Biochemist: The target is bacteriohemerythrin from Comamonadaceae: MSSIAMNGFCWKDELLLGNTRMDEEHRTFALLIRGLLDAPDDALAVALDELVVHATQHFEEEDAWMRKLSFPAQACHMQEHAAVLMSAAGVRRRLRNGEFRVVRQFAAELAAWFPPHLQHLDSALAHWIFKHAWGGKPLVFRRNTPSTEAFVNAHVLL

The starting minibinder is: MSERERRRFFRRKLRRYGRHGDSRRKGRFFLFFYNLIRDVPDPPSPADISDEELDEIIEALEAEEQ

Structure prediction before any mutation:
Amino acid sequence: MSSIAMNGFCWKDELLLGNTRMDEEHRTFALLIRGLLDAPDDALAVALDELVVHATQHFEEEDAWMRKLSFPAQACHMQEHAAVLMSAAGVRRRLRNGEFRVVRQFAAELAAWFPPHLQHLDSALAHWIFKHAWGGKPLVFRRNTPSTEAFVNAHVLL
Amino acid sequence: MSERERRRFFRRKLRRYGRHGDSRRKGRFFLFFYNLIRDVPDPPSPADISDEELDEIIEALEAEEQ
Repeated sequence: MSSIAMNGFCWKDELLLGNTRMDEEHRTFALLIRGLLDAPDDALAVALDELVVHATQHFEEEDAWMRKLSFPAQACHMQEHAAVLMSAAGVRRRLRNGEFRVVRQFAAELAAWFPPHLQHLDSALAHWIFKHAWGGKPLVFRRNTPSTEAFVNAHVLL
Repeated sequence: MSERERRRFFRRKLRRYGRHGDSRRKGRFFLFFYNLIRDVPDPPSPADISDEELDEIIEALEAEEQ
């Protein structure tokens, strides 16, 4: 029984990466995962929707930075984002069909997934952004501006 | 995105990550989420899947695509 991540899951300062925007988004994401873990059956739909809205926006922002700065590990990183969002869509469908337990299993696996994703993948991205954007070395790409287009849809179609 | 395309995405990730010792944890991660979109009832947690079970599941999924 994996009780460590589910029972003790919360925001912890050891998850800070030193990028203010990412840290704010990650703190919110952790709170939403905790909310989904704790939600009673009649609140699961709202909690899931709030988490999916935040995750979609957050992943779109990270994916846009990875493309803008030609982050070498972007494909591997974006694949994790896509899997989470596709899975959330499946879980939403199953919840509409009355499957409450699968939503809780999804929340538990998100809680287990989140710290390593931040510490291994997002930390590399935060470092890359620092080196290659405004706060680090003067490196300019003229390929695009940050975009709000549905990057999730593009990854799902792969 | 079609169901066939979603299945292809996950099958490719499982083949890439699930058969190699250094990346089997990532493979279990992808398998869990794939089971959610396939409507597998009560899918097993990634932590409960042995390496041998993962190999067997990946082989079965590859056979389904033939």

Structural biologist: Every structure and outcome here is computed, so the verdicts reflect predictions rather than measured affinities.

Biochemist: What does D42E/P43A do in the binder's loop?

Structural biologist: D42 and the P43 backbone both hydrogen-bond to target Q105. The predicted effect is negative, and the mutant cannot be placed reliably. A longer acid and the loss of a rigid proline may unsettle the loop.

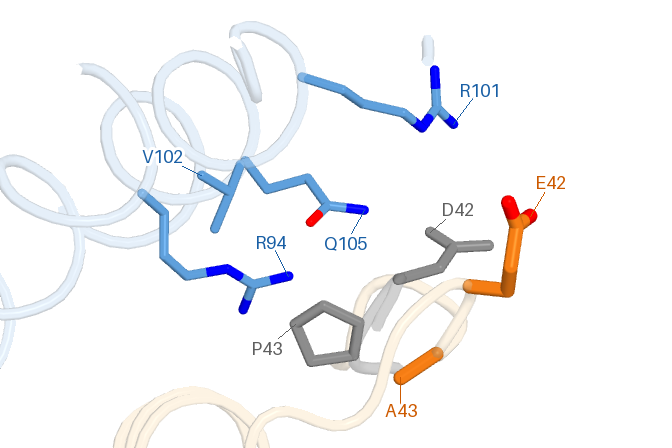
D42E/P43A near target V102 and Q105, with old side chains gray, new ones orange and target residues blue. These views use one predicted model apiece and draw its polar contacts as dashes; the text follows the consensus of the predictions, so the two can differ.

Biochemist: And V40I/P43A?

Structural biologist: The binder's V40 backbone hydrogen-bonds to target R94, as P43's does to Q105. This comes out behind in the prediction, with an uncertain binding mode. Losing the proline is a recurring suspect, though never tested alone.

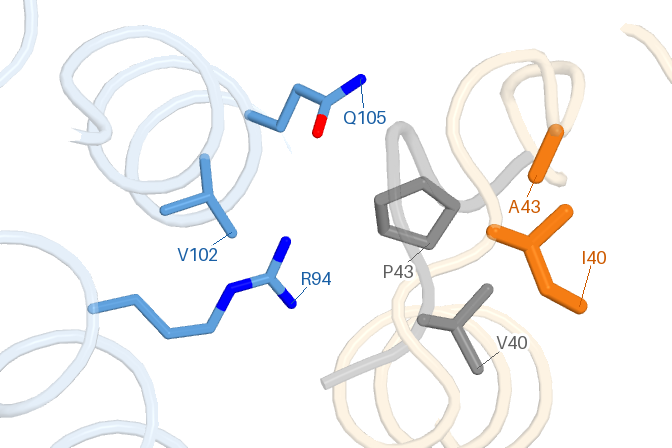
V40I/P43A with target R94, V102 and Q105.

Biochemist: F10V/P43R pairs that loop position with the first helix. How does it fare?

Structural biologist: Binder F10 rests against target A83 and M86, while P43 holds Q105. The modelled interface deteriorates sharply, leaving no dependable placement. Valine may be too short to cover that nonpolar patch, and arginine may disturb the loop.

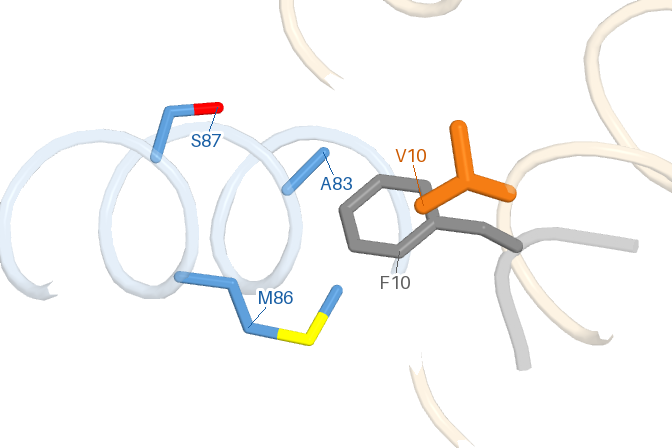
F10V with target A83, M86 and S87.

Biochemist: What about changing loop acids with D39H/D42E?

Structural biologist: Binder D39 forms a salt bridge with target R93, and D42 bonds to Q105. The pair is expected to reduce affinity. The docking is uncertain, but histidine would give up the negative charge that suits R93. The starting design remains the template.

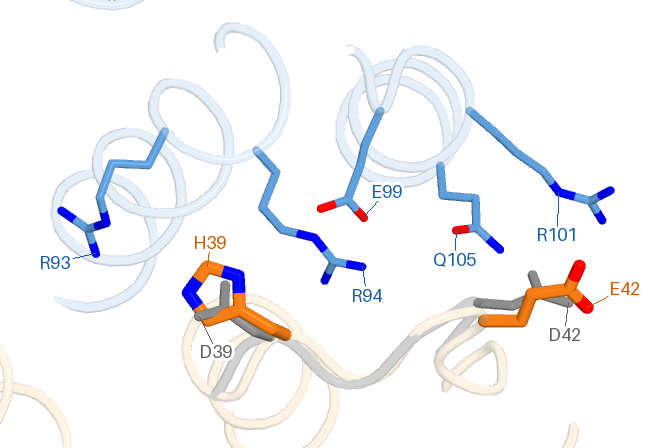
D39H/D42E with target R93, R94 and Q105.

Biochemist: What happens with K13L/S45A?

Structural biologist: Binder K13 lies against target Q79, and S45 hydrogen-bonds to E109. This mutant comes out far ahead in the prediction and becomes the template. L13 keeps the Q79 contact, while A45 only grazes E109. Binder M1 now reaches M86, F29 reaches A112, and F30 trades Q79 for E80. Leucine may fit better by offering nonpolar surface without a charge, but the credit cannot be divided.

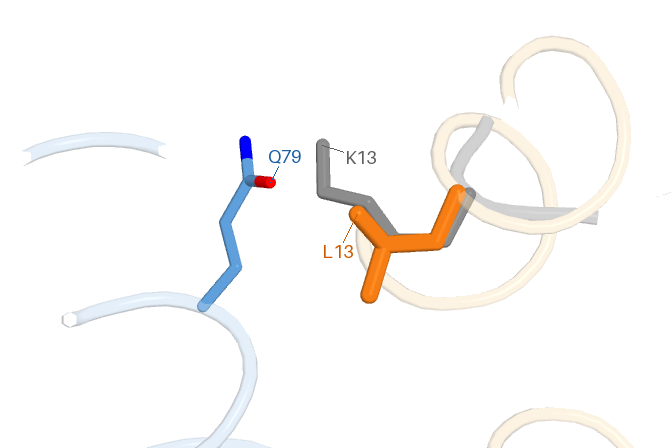
K13L beside target Q79.

Biochemist: How about the more polar L13N/F33Y?

Structural biologist: Binder L13 touches target Q79. F33, in the second helix, nestles among A83, V84, S87, F106 and W113, its backbone bonded to S87. The predicted effect is strongly negative, with no trustworthy arrangement. A hydroxyl may be unwelcome in that mostly nonpolar pocket, and asparagine may weaken the first helix.

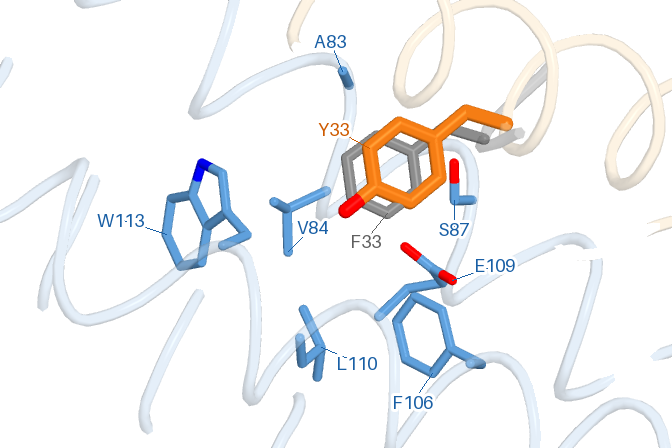
F33Y among target A83, V84, S87, F106 and W113.

Biochemist: And F33I/D39R?

Structural biologist: Binder F33 fills that pocket, and D39 now pairs with both target R93 and R94. The modelled interface deteriorates greatly. I33 retains only S87 and F106, R39 presses against the like-charged R93, and the first helix's contacts shift. Repulsion and a poorly filled pocket are both plausible causes.

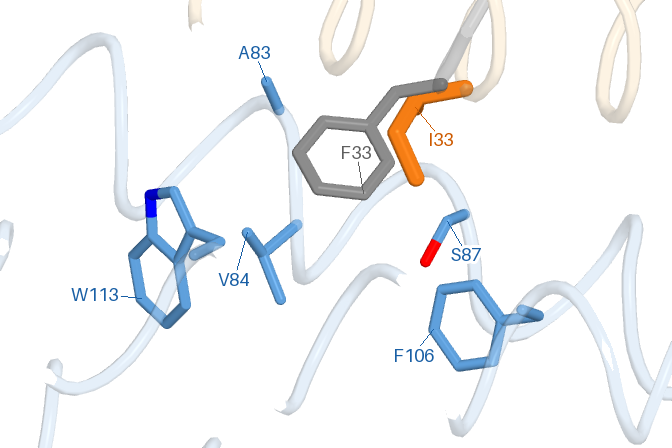
F33I with target A83, V84, S87, F106 and W113.

Biochemist: What does R6L/L36S give?

Structural biologist: Binder R6 leans on target M86. L36 sits against V91 and F106, with a backbone hydrogen bond to R94. A large loss of affinity is predicted, and the binder's position is unresolved. Small, polar serine probably leaves the hydrophobic patch uncovered, although R6L may contribute.

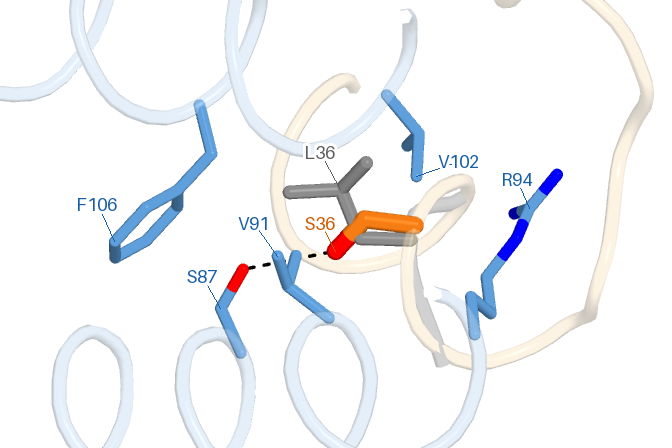
L36S near target V91, R94 and F106.

Biochemist: R6K/K26M changes both of those helices. What follows?

Structural biologist: Binder R6 touches target M86, and K26 makes a salt bridge with E80. The modelled interface improves, so both mutations join the template. K6 still meets M86, M26 lies against E80, and binder R25 gains P116, while F33 loses F106 and its bond to S87. Exposed salt bridges often contribute little, so methionine may be a fair exchange, but the contacts don't clearly explain the gain.

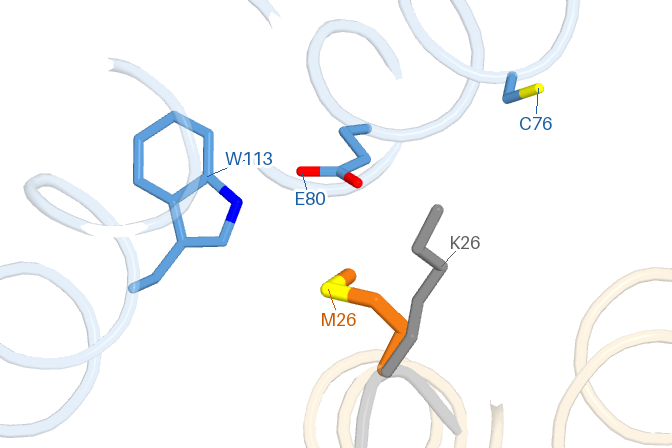
K26M with target C76, E80 and W113.

Biochemist: What about A47E/E59A?

Structural biologist: Neither the binder's loop residue A47 nor E59, in its third helix, steadily touches the target. The mutant falls far behind in the prediction. E47 lands near target E109 while A59 stays clear of the interface, suggesting repulsion between acids, though an effect on the binder's fold is possible.

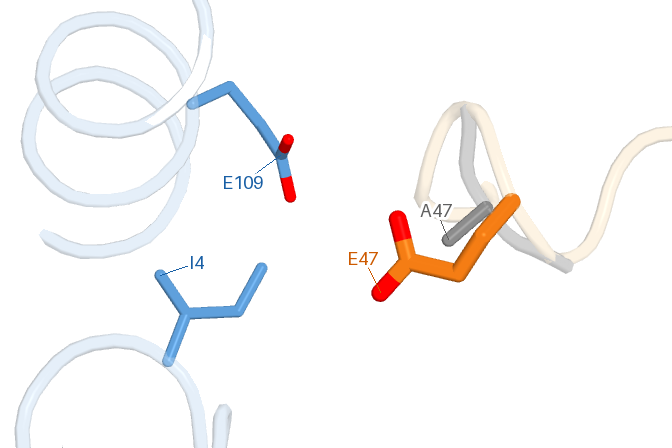
A47E with target I4 and E109.

Biochemist: How does F29M/F30Y compare with the template?

Structural biologist: Binder F29 spans target E109, A112 and W113, and F30 covers E80 and A83. The predicted effect is negative. M29 keeps only W113 and Y30 only A83. Although F33 regains F106, the phenylalanines seem to cover this surface better.

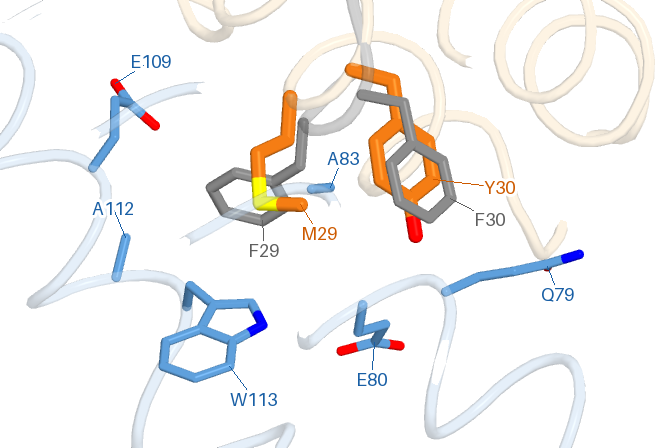
F29M/F30Y with target E80, A83, E109, A112 and W113.

Biochemist: And F29Y/P46A?

Structural biologist: Binder F29 and P46 both touch target E109, with F29 extending to A112 and W113. This is expected to reduce affinity. Y29 leaves E109, keeps the others and hydrogen-bonds to A112's backbone, while A46's backbone bonds to E109. The new bonds may not repay lost packing and loop rigidity.

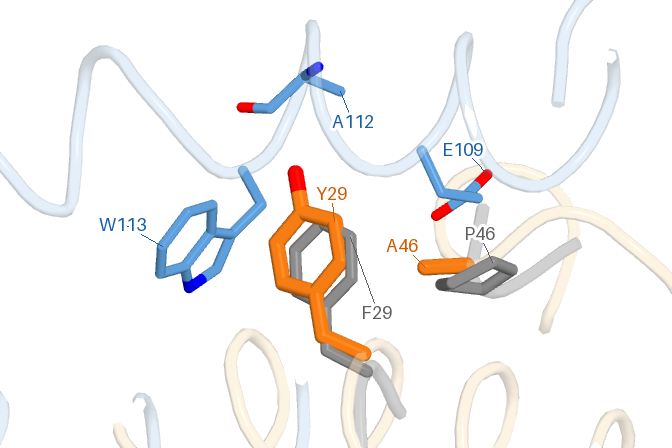
F29Y/P46A beside target E109, A112 and W113.

Biochemist: What does the model make of F32Y/D42N?

Structural biologist: Binder F32 lies across target Q105, F106 and E109, and D42 bonds to Q105. The modelled interface deteriorates. Y32 stays on F106 and E109 and bonds to F106's backbone, and N42 switches to R101. Both leave Q105, and D39 loses its R94 salt bridge, which together may explain the decline.

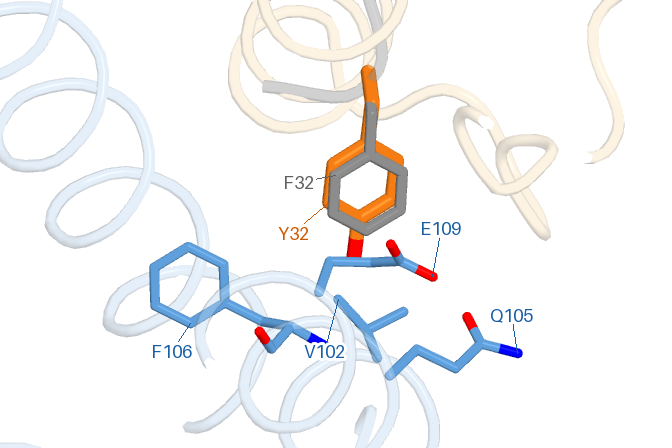
F32Y with target Q105, F106 and E109.

Biochemist: What happens with the bulkier M26F/F30Y?

Structural biologist: Binder M26 and F30 both contact target E80, and F30 also meets A83. The predicted effect is heavily negative. F26 moves to P116, while Y30 keeps its neighbors and adds a hydrogen bond to E80. Binder F29 loses E109 and D39 loses R94, so the added bulk may shift the helix.

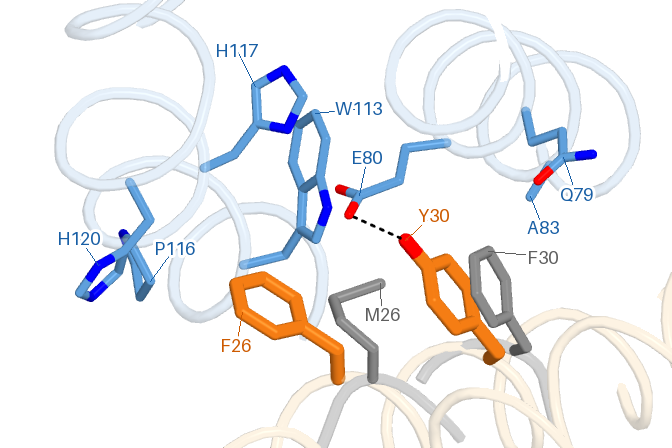
M26F/F30Y with target E80, A83 and P116.

Biochemist: And M26F/N35E?

Structural biologist: Binder M26 rests on target E80, while N35 just brushes R94. This comes out far behind in the prediction and has no reliable docking. Both M26F mutants fare badly, hinting that a rigid ring fits poorly there, though neither isolates it.

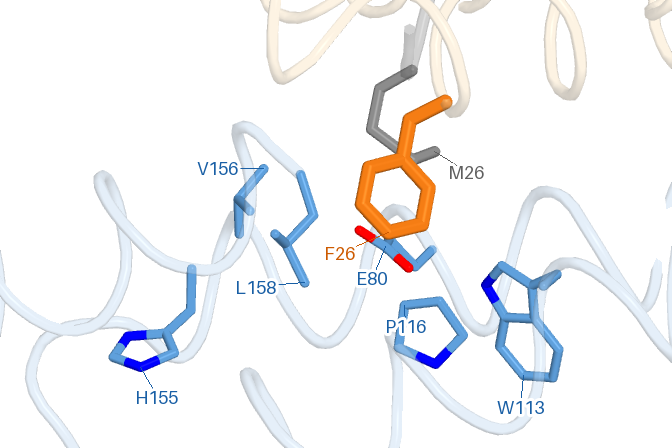
M26F near target E80, W113 and P116.

Biochemist: What about M1S/F33L?

Structural biologist: Binder M1 touches target M86, and F33 contacts A83, V84 and S87. The prediction is essentially unchanged, and the template stays. S1 disengages, and K6, Y17 and R25 lose contacts, but L33 keeps the phenylalanine's partners and adds F106. The pocket apparently accepts leucine, unless the mutations offset each other.

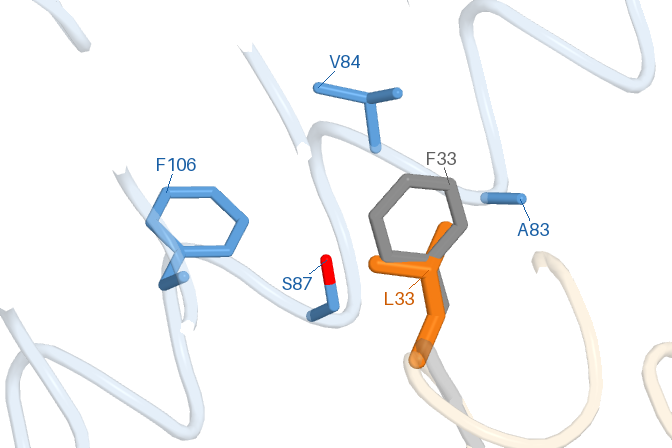
F33L among target A83, V84, S87 and F106.

Biochemist: How does M26Q/F29T fare?

Structural biologist: Binder M26 meets target E80, and F29 covers E109, A112 and W113. Affinity is expected to drop. Q26 makes no steady contact, T29 only hydrogen-bonds to E109, and the first helix's contacts rearrange. Losing nonpolar coverage around W113 is a likely cost.

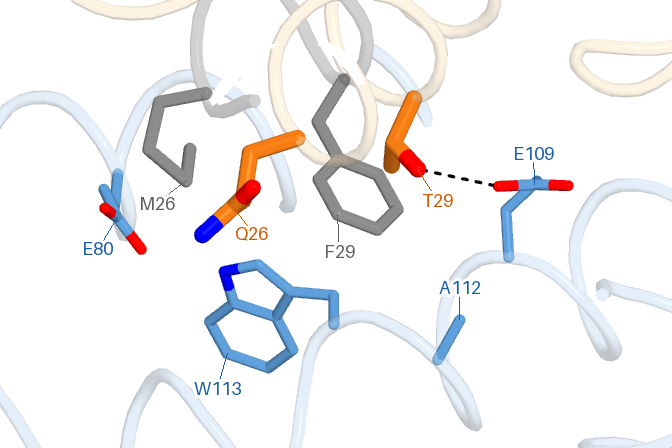
M26Q/F29T with target E80, E109, A112 and W113.

Biochemist: And L13Y/A45Y?

Structural biologist: Binder L13 sits against target Q79, and A45 skims E109. The modelled interface deteriorates severely, with no credible placement. Either tyrosine might crowd its site, but there are no dependable contacts to show it.

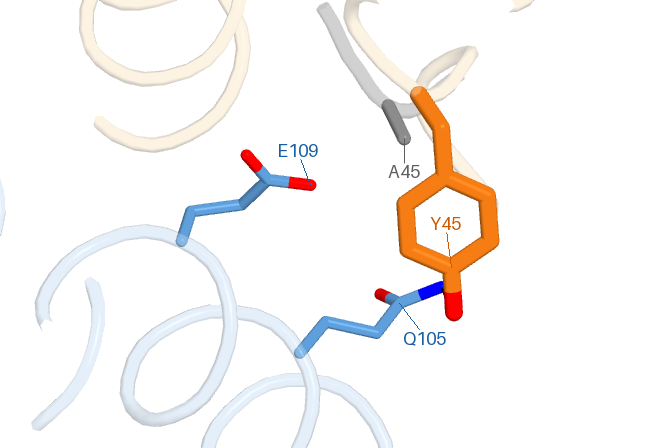
A45Y near target Q105 and E109.

Biochemist: Which design is best overall?

Structural biologist: The template carrying R6K/K13L/K26M/S45A, which has a confidently modelled interface and comes out far ahead of the start in the prediction: MSEREKRRFFRRLLRRYGRHGDSRRMGRFFLFFYNLIRDVPDPPAPADISDEELDEIIEALEAEEQ

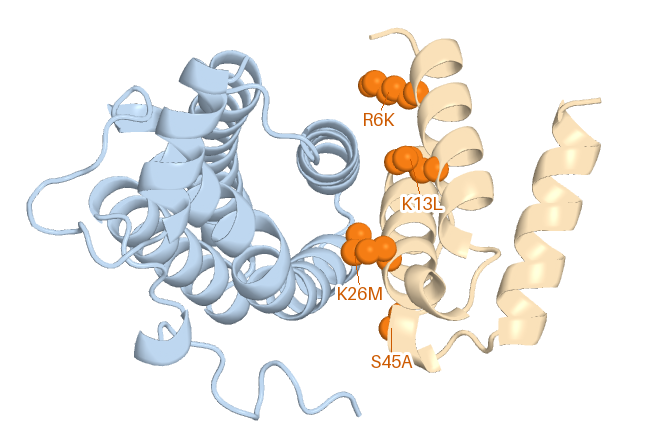
The whole final complex, with the target pale blue, the binder pale orange and side chains that differ from the start as orange spheres.

Biochemist: So what does this target want from a binder?

Structural biologist: The predictions favor broad nonpolar coverage of its helices, with the caveat that every mutation comes paired with another. On the binder's first helix, that means F9 and F10 over target A83 and M86, and leucine at 13 against Q79. On the second, it means flexible methionine at 26 beside E80, phenylalanines at 29, 30 and 32 along the surface formed by A83, F106, E109 and W113, phenylalanine or leucine at 33 by V84 and S87, and L36 against V91 and F106.

In the binder's loop, they favor acidic D39 facing target R93 and R94, D42 bonding to Q105, prolines at 43 and 46, and a small residue at 45. They disfavor like charges near R93 or E109, small polar replacements for hydrophobic anchors, rings at 13, 26 or 45, and tyrosine in place of the second helix's phenylalanines, even when it adds a hydrogen bond.